# Mutational analysis of a minibinder against leucine-responsive regulatory protein

The target was a leucine-responsive regulatory protein from the Bacteroidota/Chlorobiota group. Its binding site consisted mainly of a helix and a neighbouring β-strand with an exposed edge.

Target sequence: MFQTQPYYMDLKDKMILSIIQEDSTYSVKEIAEKIGLTFTPTYERIKQLEKQGIIEKYVGLLNREKLGLNIVVYCNVRLKEQSQKVLETFEKNIGKHDEVQEIISLSGEYDYMLKIIAKDINSYNEFAVNIISNIPNIGQYHSSIVLHEVKKSTKFKIDLG

Starting sequence of the 74-residue minibinder: GESEALKKLRKILELMAEIYEEFKKQEKDDDDDDDKKKLKGLEFFFDAETGEPKVIYRTEDADGDETERVLRAR

Backbone model:
């Protein structure tokens, strides 16, 4: 009939996720050795985690400073109104700019928080003047310049117990 | 033609850039200047309805005393 399986994960699946989220360059054989299984059951578990969307995708994490991207800004945005059409227009207009790494819808006083990456402070200033200020329905925005990144992690806590 | 609001925005953003660069230089400079301060926060606000931007920055001196300054385009 239907087999709507909840995302059941046993200890071995959780160990796989813990390893992969830290470093995904390990071979299936290396992962199998670390979790105490052979190749085939490890491979099948990984493929099932991918199929179910628990492993969403694989990406390389880049060092932005070595790419010359030295400025990070968190920008809170309040629109003049919050109708669905106005929200969608804002999201469309801001979302096409590669400088904007994150667009997060917020509850509370601001409608969105943006994470903006730029080469230097002057490049950010040009983005603010030429892009943000020209988006329809901007009401207020508040930008905080990141002084340094104390902790930056993609890891999720995985309860192995 | 650039609008008056846009000119204010550019001016205050230039001030923000000068503040940022000044304190980045001080972090790099190992000179033991007793007036040396640390940047603890740098924020920019813009209100499109009033056209009024401002910058707020906070510094900490060698004694750990914090000062907050508000700059407006005028």
């Amino acid at each position: 009939m239907f087999q709507t399986q909840p995302y059941y994960m046993d200890l071995k699946d959780k160990m796989i996720l813990s390893i992969i989220q830290e470093d995904s360059t390990y071979s299936v054989k290396e992962i199998a050795e670390k979790i105490g299984l052979t190749f085939t059951p490890t491979y099948e578990r990984i493929k099932q985690l991918e199929k179910q969307g628990i492993i969403e995708k694989y990406v390389g994490l880049l060092n932005r400073e070595k790419l010359g991207l030295n400025i990070v800004v968190y920008c809170n945005v309040r629109l003049k109104e919050q109708s669905q059409k106005v929200l969608e227009t804002f999201e469309k207009n801001i979302g096409k700019h590669d400088e904007v790494q994150e667009i997060i819808s917020l509850s509370g006083e601001y409608d969105y928080m943006l994470k903006i990456i730029a080469k230097d402070i002057n490049s950010y200033n040009e983005f603010a003047v030429n892009i943000i200020s020209n988006i329809p329905n901007i009401g207020q925005y508040h930008s905080s310049i990141v002084l340094h990144e104390v902790k930056k992690s993609t890891k999720f806590k995985i309860d192995l117990g | 033609g650039e609008s008056e609001a846009l000119k204010k925005l550019r001016k205050i953003l230039e001030l923000m850039a000068e503040i940022y660069e000044e304190f980045k230089k001080q972090e790099k400079d190992d000179d033991d200047d007793d007036d040396k301060k640390k940047l603890k926060g740098l924020e920019f606000f813009f209100d499109a309805e009033t056209g009024e931007p401002k910058v707020i920055y906070r510094t900490e001196d060698a004694d750990g005393d914090e000062t907050e300054r508000v700059l407006r385009a005028r």

All structures and effects described here were computed, and none was tested by experiment.

In the starting design, the binder's first strand and the following loop paired with the target through backbone hydrogen bonds to target Gly139, Tyr141, Ser143 and Ile145. The binder's first helix lay along target Ile121, Tyr124, Asn125 and Val129. Each step was made on, and compared with, the best design so far, termed the baseline. Mutations were carried forward only when a step improved on it.

## The paired strand and adjoining loop

Step 1 combined Leu42→Arg, Asp47→Ser and Ala48→Phe and was predicted to be strongly deleterious. In the baseline, Leu42 paired with and packed against target Ile145, Asp47 touched target Gln140, and Ala48 sat against target Ile138 and Gly139. The variant could not be placed reliably on the target, so its contacts were unknown and no single mutation could be blamed.

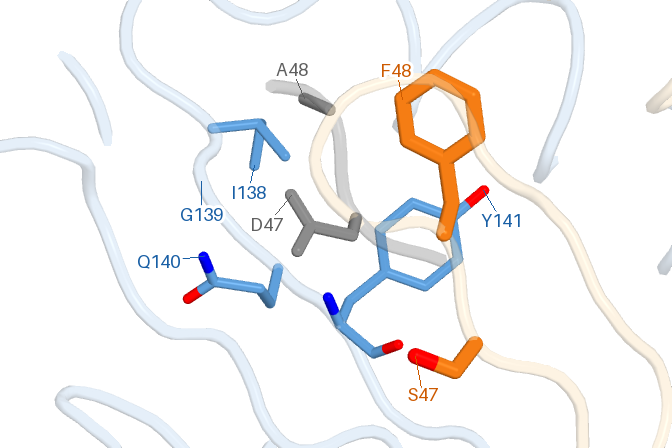
Ala48→Phe and Asp47→Ser, laid onto the baseline pose near target Ile138, Gly139 and Gln140, with old side chains gray, new ones orange and target residues blue. Each close-up shows one of several predicted models, with close polar atoms joined by dashes; the discussion ignores those that don't recur across predictions.

Step 2, Phe45→Leu, was predicted to be neutral. Leucine rested on target His142 as phenylalanine had, suggesting that this contact did not require an aromatic ring.

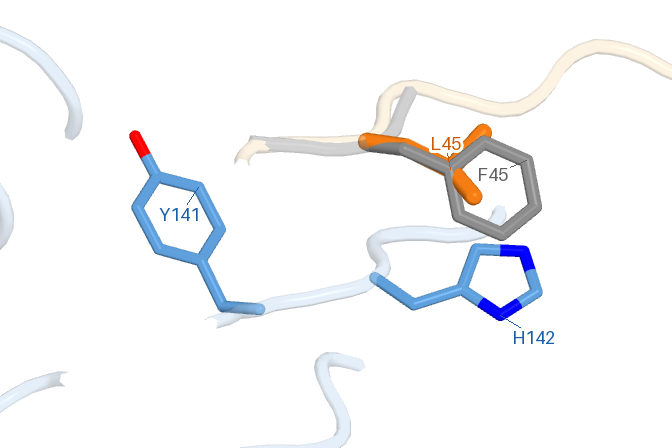
Phe45→Leu beside target Tyr141 and His142.

In step 3, Phe45→Ser left predicted affinity essentially unchanged. Even this small polar side chain stayed in contact with target His142, so neither size nor hydrophobicity appeared to matter much here. Phe45 was retained.

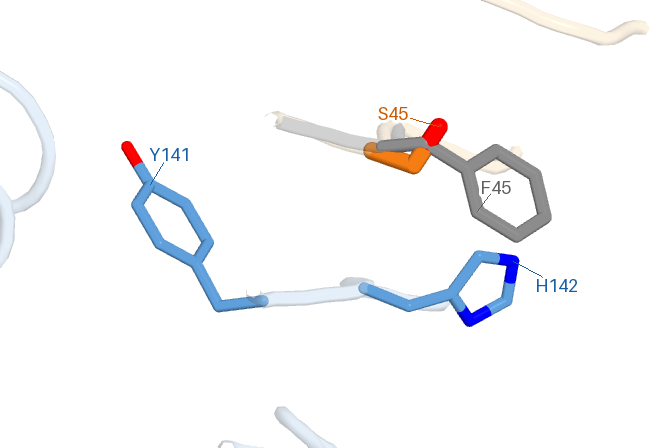
Phe45→Ser beside target Tyr141 and His142.

## The helix facing target Asn125

Leu13→Asp, in step 4, was predicted to impair binding. Leucine had packed against target Asn125 and hydrogen-bonded to it through the binder backbone. Aspartate also touched and hydrogen-bonded to that residue, but binder Glu21 lost contact with target Ile121. The cost of partly burying a charge between the helices was a plausible cause.

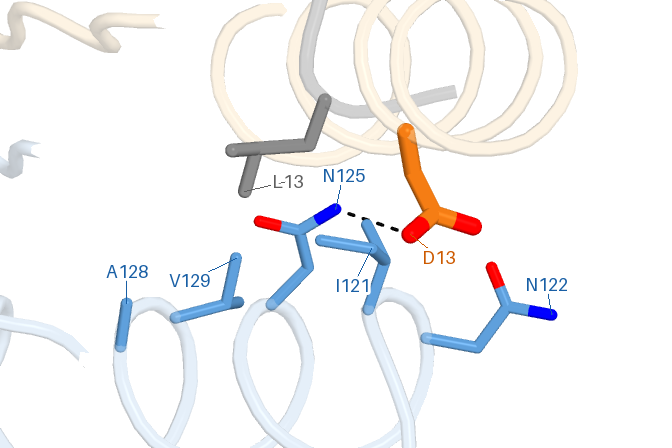
Leu13→Asp near target Asn125, Ala128 and Val129.

Step 5 introduced Leu13→Phe, Leu39→Ile and Phe46→Tyr, and predicted affinity decreased. Phe13 kept the contacts with target Asn125 and also reached Ala128 and Val129 on that helix, while binder Leu9 came away from Val129. Ile39 only grazed target Leu147, against which leucine had packed, and Tyr46 met target Tyr141 as before. The lost packing may have outweighed the new, although the mutations were not separated.

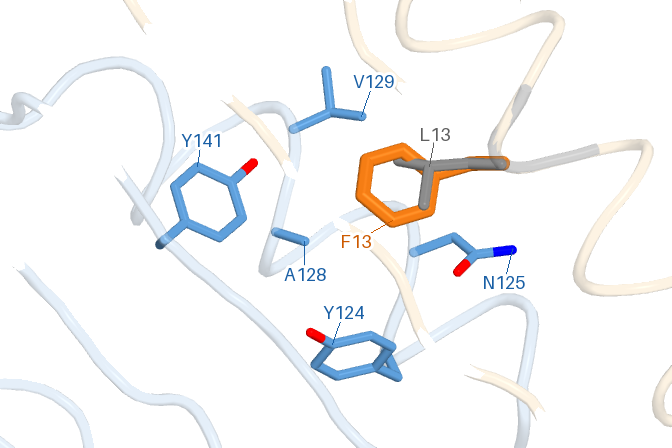
Leu13→Phe among target Asn125, Ala128, Val129 and Tyr141.

## The loop and the strand facing target His142

Step 6, Ala48→Lys, was predicted to be beneficial. Lysine preserved the backbone pairing with target Gly139, gave up alanine's packing on target Ile138 and hydrogen-bonded to the backbone of target Ile132. Binder Leu9, Phe44 and Phe46 now also packed on Ile132, while some packing on target Gln140, Tyr141 and His142 was lost. The long, amine-tipped side chain may have helped by reaching backbone carbonyls that alanine could not bond to. Lys48 entered the baseline.

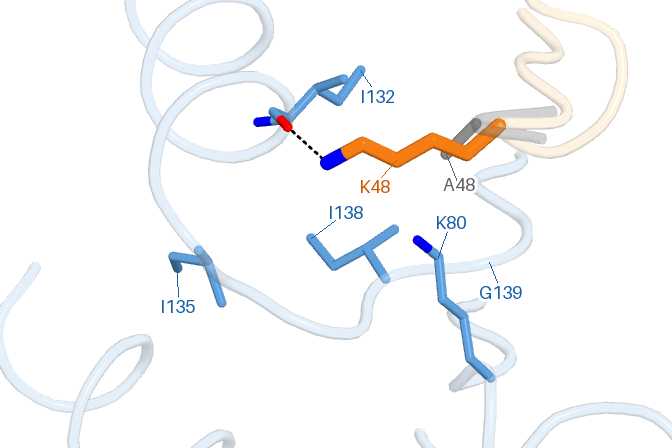
Ala48→Lys near target Ile132, Ile138 and Gly139.

In step 7, Glu14→Asp, Glu43→Asp and Phe45→Met were together predicted to be neutral. Position 14 remained at the fringe of target Asn125. Asp43 kept the hydrogen bond to target His142 and added one to target Ser144, and Met45 took over phenylalanine's contact with His142. Binder Lys48 gained a salt bridge to target Glu109 but lost its bond to target Ile132, and backbone pairing with target Gly139 and Tyr141 disappeared. These changes apparently cancelled out, and the baseline stood.

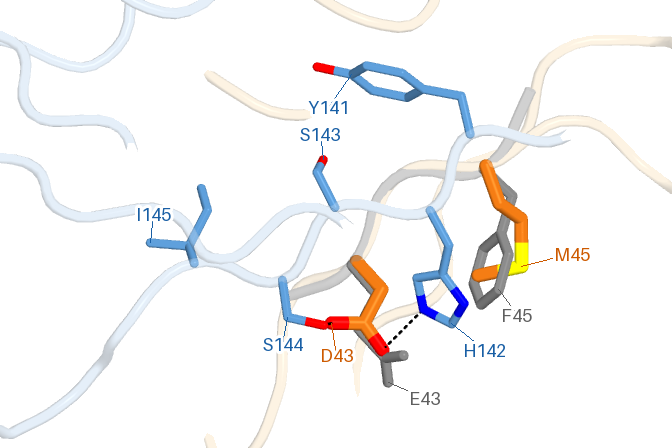
Glu43→Asp and Phe45→Met along the target strand around His142 and Ser144.

## The surface between the target helix and Tyr141

Step 8 combined Leu9→Asn, Leu13→His, Glu43→Ser and Phe46→Trp, giving a predicted gain. Asn9 exchanged leucine's packing on target Val129 and Ile132 for a hydrogen bond to target Tyr141. His13 kept leucine's contacts with target Asn125, added hydrogen bonds to Asn125 and Tyr141, and touched Val129. Both new side chains were chemically suited to a tyrosine hydroxyl, which can donate and accept hydrogen bonds.

On the strand, Ser43 touched target His142 without glutamate's hydrogen bond, and Trp46 packed on target Ser133 and Tyr141 instead of Ile132. Binder Arg10 gained a hydrogen bond to target Asn130, while binder Lys48 lost its bond to Ile132. Fuller engagement of Tyr141 may have explained the result, though this step isolated no mutation. All four were carried forward.

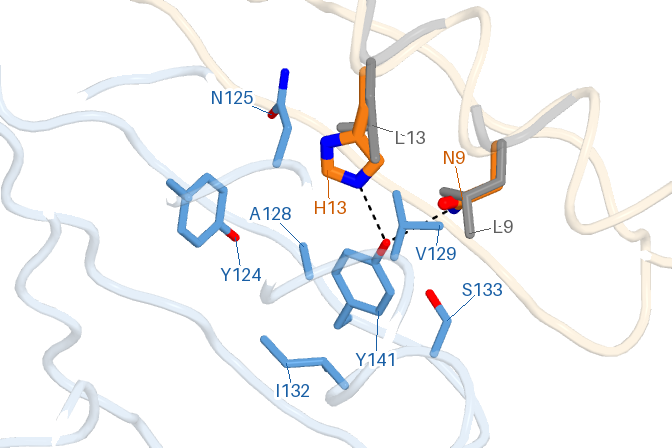
Leu13→His and Leu9→Asn with target Asn125, Val129, Ile132 and Tyr141.

## The helix facing target Ile121 and Tyr124

Ala17→Leu, in step 9, was predicted to be severely damaging. Both residues packed on target Ile121, although binder Glu21 lost its contact there and binder Ser43 gained one with target Ser144. These modest changes did not account for so large an effect. Possibly the helices lay too close at this point to accommodate leucine.

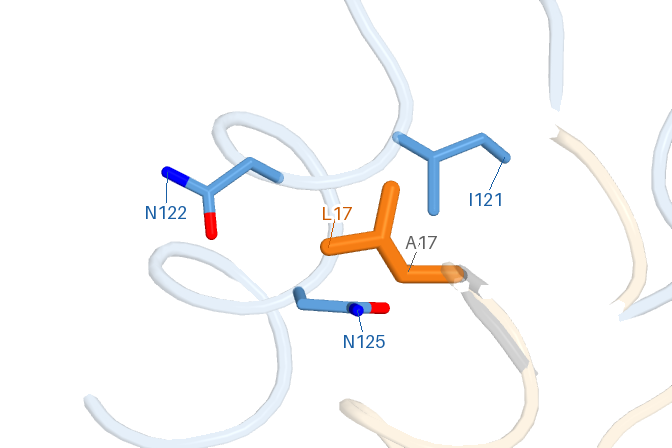
Ala17→Leu opposite target Ile121, Asn122 and Asn125.

Step 10, Met16→Leu, was predicted to be tolerated, with no clear gain. Leucine retained methionine's contact with target Ile145 but no longer reached target Tyr124, suggesting that the latter contact was dispensable. Met16 stayed in the baseline.

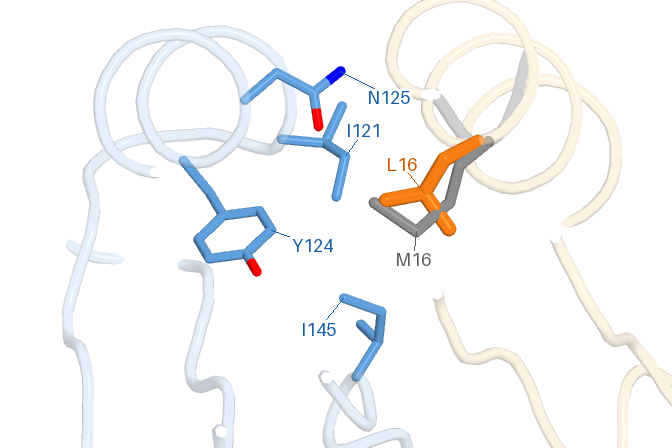
Met16→Leu near target Ile121, Tyr124 and Ile145.

In step 11, His13→Thr, Met16→Leu, Phe45→Ile and Glu49→His produced a large predicted loss. Thr13 kept the backbone hydrogen bond and packing with target Asn125, but lacked histidine's side-chain bonds to target Asn125 and Tyr141 and its contact with target Val129. Leu16 again missed target Tyr124, contacts at positions 45 and 49 were unchanged, and binder Asp47 disengaged from target Gln140. Binder Lys48 also approached the like-charged target Lys80. Because positions 16 and 45 had tolerated single mutations, removal of His13 was a likely but unproven contributor.

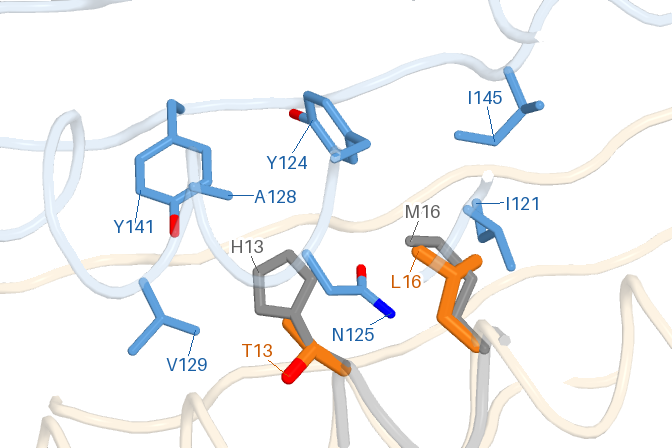
His13→Thr and Met16→Leu with target Tyr124, Asn125, Tyr141 and Ile145.

## The strand facing target Tyr141

Predicted affinity held steady with Phe44→Leu in step 12. Leucine lost the ring's packing on target Tyr141 but maintained backbone pairing with target Ser143, and binder Trp46 gained contact with target Ile138. The backbone bond may have mattered more than the ring. The mutation was not adopted at this step.

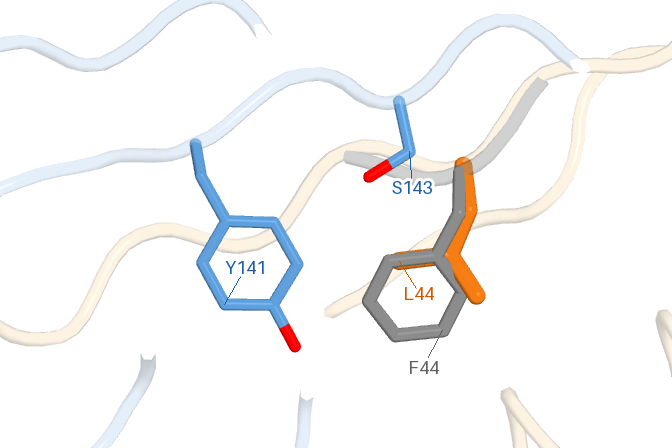
Phe44→Leu beside target Tyr141 and Ser143.

Step 13, the reversion Trp46→Phe, was predicted to be deleterious. Phenylalanine still paired with and packed on target Tyr141, but no longer touched target Ser133. New hydrogen bonds to Ser133 from binder Asn9 and Lys48 did not compensate. This single mutation supported a contribution from tryptophan, probably because its larger ring spanned the target's strand and helix.

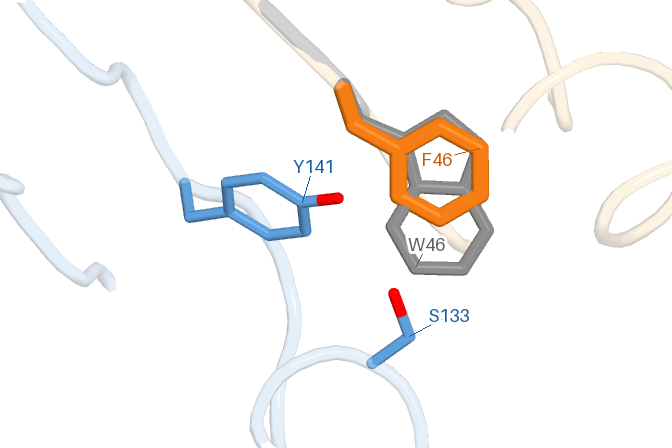
Trp46→Phe with target Ser133 and Tyr141.

## The patch around target Ile145 and the adjoining strand

Step 14 comprised Leu6→Phe, Met16→Leu, Tyr20→Phe and Asp47→Asn and was predicted to impair binding. Phe6 packed on target Val129, which leucine had only brushed, and Leu16 exchanged target Tyr124 for Ile121. Phe20 retained tyrosine's contacts with target Ile71, Ile121 and Ile145, while Asn47 engaged target Gln140 as aspartate had. The contacts offered no clear explanation.

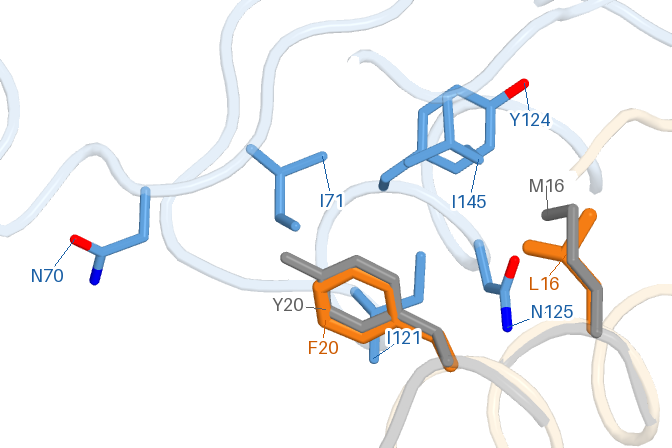
Tyr20→Phe and Met16→Leu near target Ile71, Ile121, Tyr124 and Ile145.

With Tyr20→Val in step 15, predicted affinity decreased sharply. Tyrosine had covered target Ile71, Ile121 and Ile145, whereas valine reached only Ile121. Binder Arg10 and Glu21 also lost their packing on target Val129 and Ile121, respectively. Valine appeared too short to cover this hydrophobic patch.

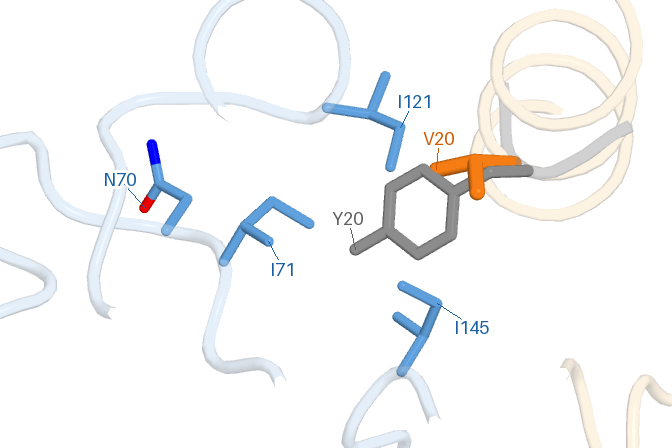
Tyr20→Val facing target Ile71, Ile121 and Ile145.

Step 16 combined Lys40→Leu, Phe44→Leu and Pro53→Ala and was predicted to be advantageous. Position 40 stayed in marginal contact with target Leu147, and position 53, on the binder's second strand, had no persistent target contact before or after. Leu44 paired with target Ser143 and this time preserved the packing on target Tyr141. Binder His13 gained packing on target Tyr124 and Tyr141, and binder Ser43 hydrogen-bonded to target His142.

Because Phe44→Leu alone had been neutral, the predicted gain presumably involved at least one of the other mutations. Proline lacks a backbone NH and often disrupts sheets, so an indirect effect through the binder's fold was possible. All three mutations were kept.

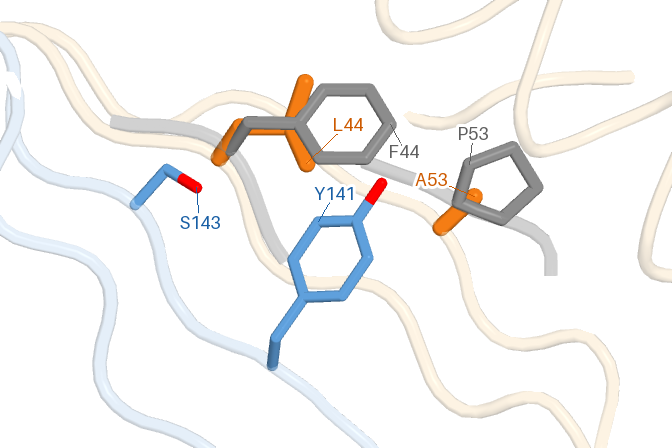
Phe44→Leu and Pro53→Ala, shown with target Tyr141 and Ser143.

## The whole interface

The step 16 design was the best overall, with a large predicted gain over the start. It carried Leu9→Asn, Leu13→His, Lys40→Leu, Glu43→Ser, Phe44→Leu, Phe46→Trp, Ala48→Lys and Pro53→Ala, and its interface was modelled with confidence.

Final sequence: GESEALKKNRKIHELMAEIYEEFKKQEKDDDDDDDKKKLLGLSLFWDKETGEAKVIYRTEDADGDETERVLRAR

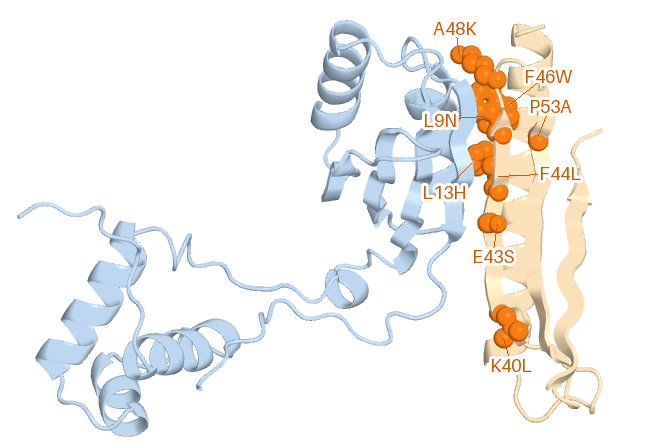
The final complex, with the target pale blue, the binder pale orange and side chains that differ from the start as orange spheres.

The predictions favored a binder that paired with the target's strand edge through the backbone at positions 42, 44, 46 and 48 while laying a helix alongside. On that helix they favored a large aromatic residue, Tyr20, over the target's isoleucine patch and a small one, Ala17, opposite target Ile121. Binder His13 and Asn9, introduced as part of a group, supplied hydrogen-bonding partners for target Tyr141. On the binder's strand and loop, Trp46 was preferred to phenylalanine and Lys48 to alanine.

Binder positions 16 and 44 accepted leucine, and position 45 accepted even serine. The predictions argued against aspartate at 13, added bulk at 17 and a short side chain at 20. Less directly, because they came with other mutations, they also cautioned against threonine or phenylalanine at 13, arginine at 42 and phenylalanine at 48.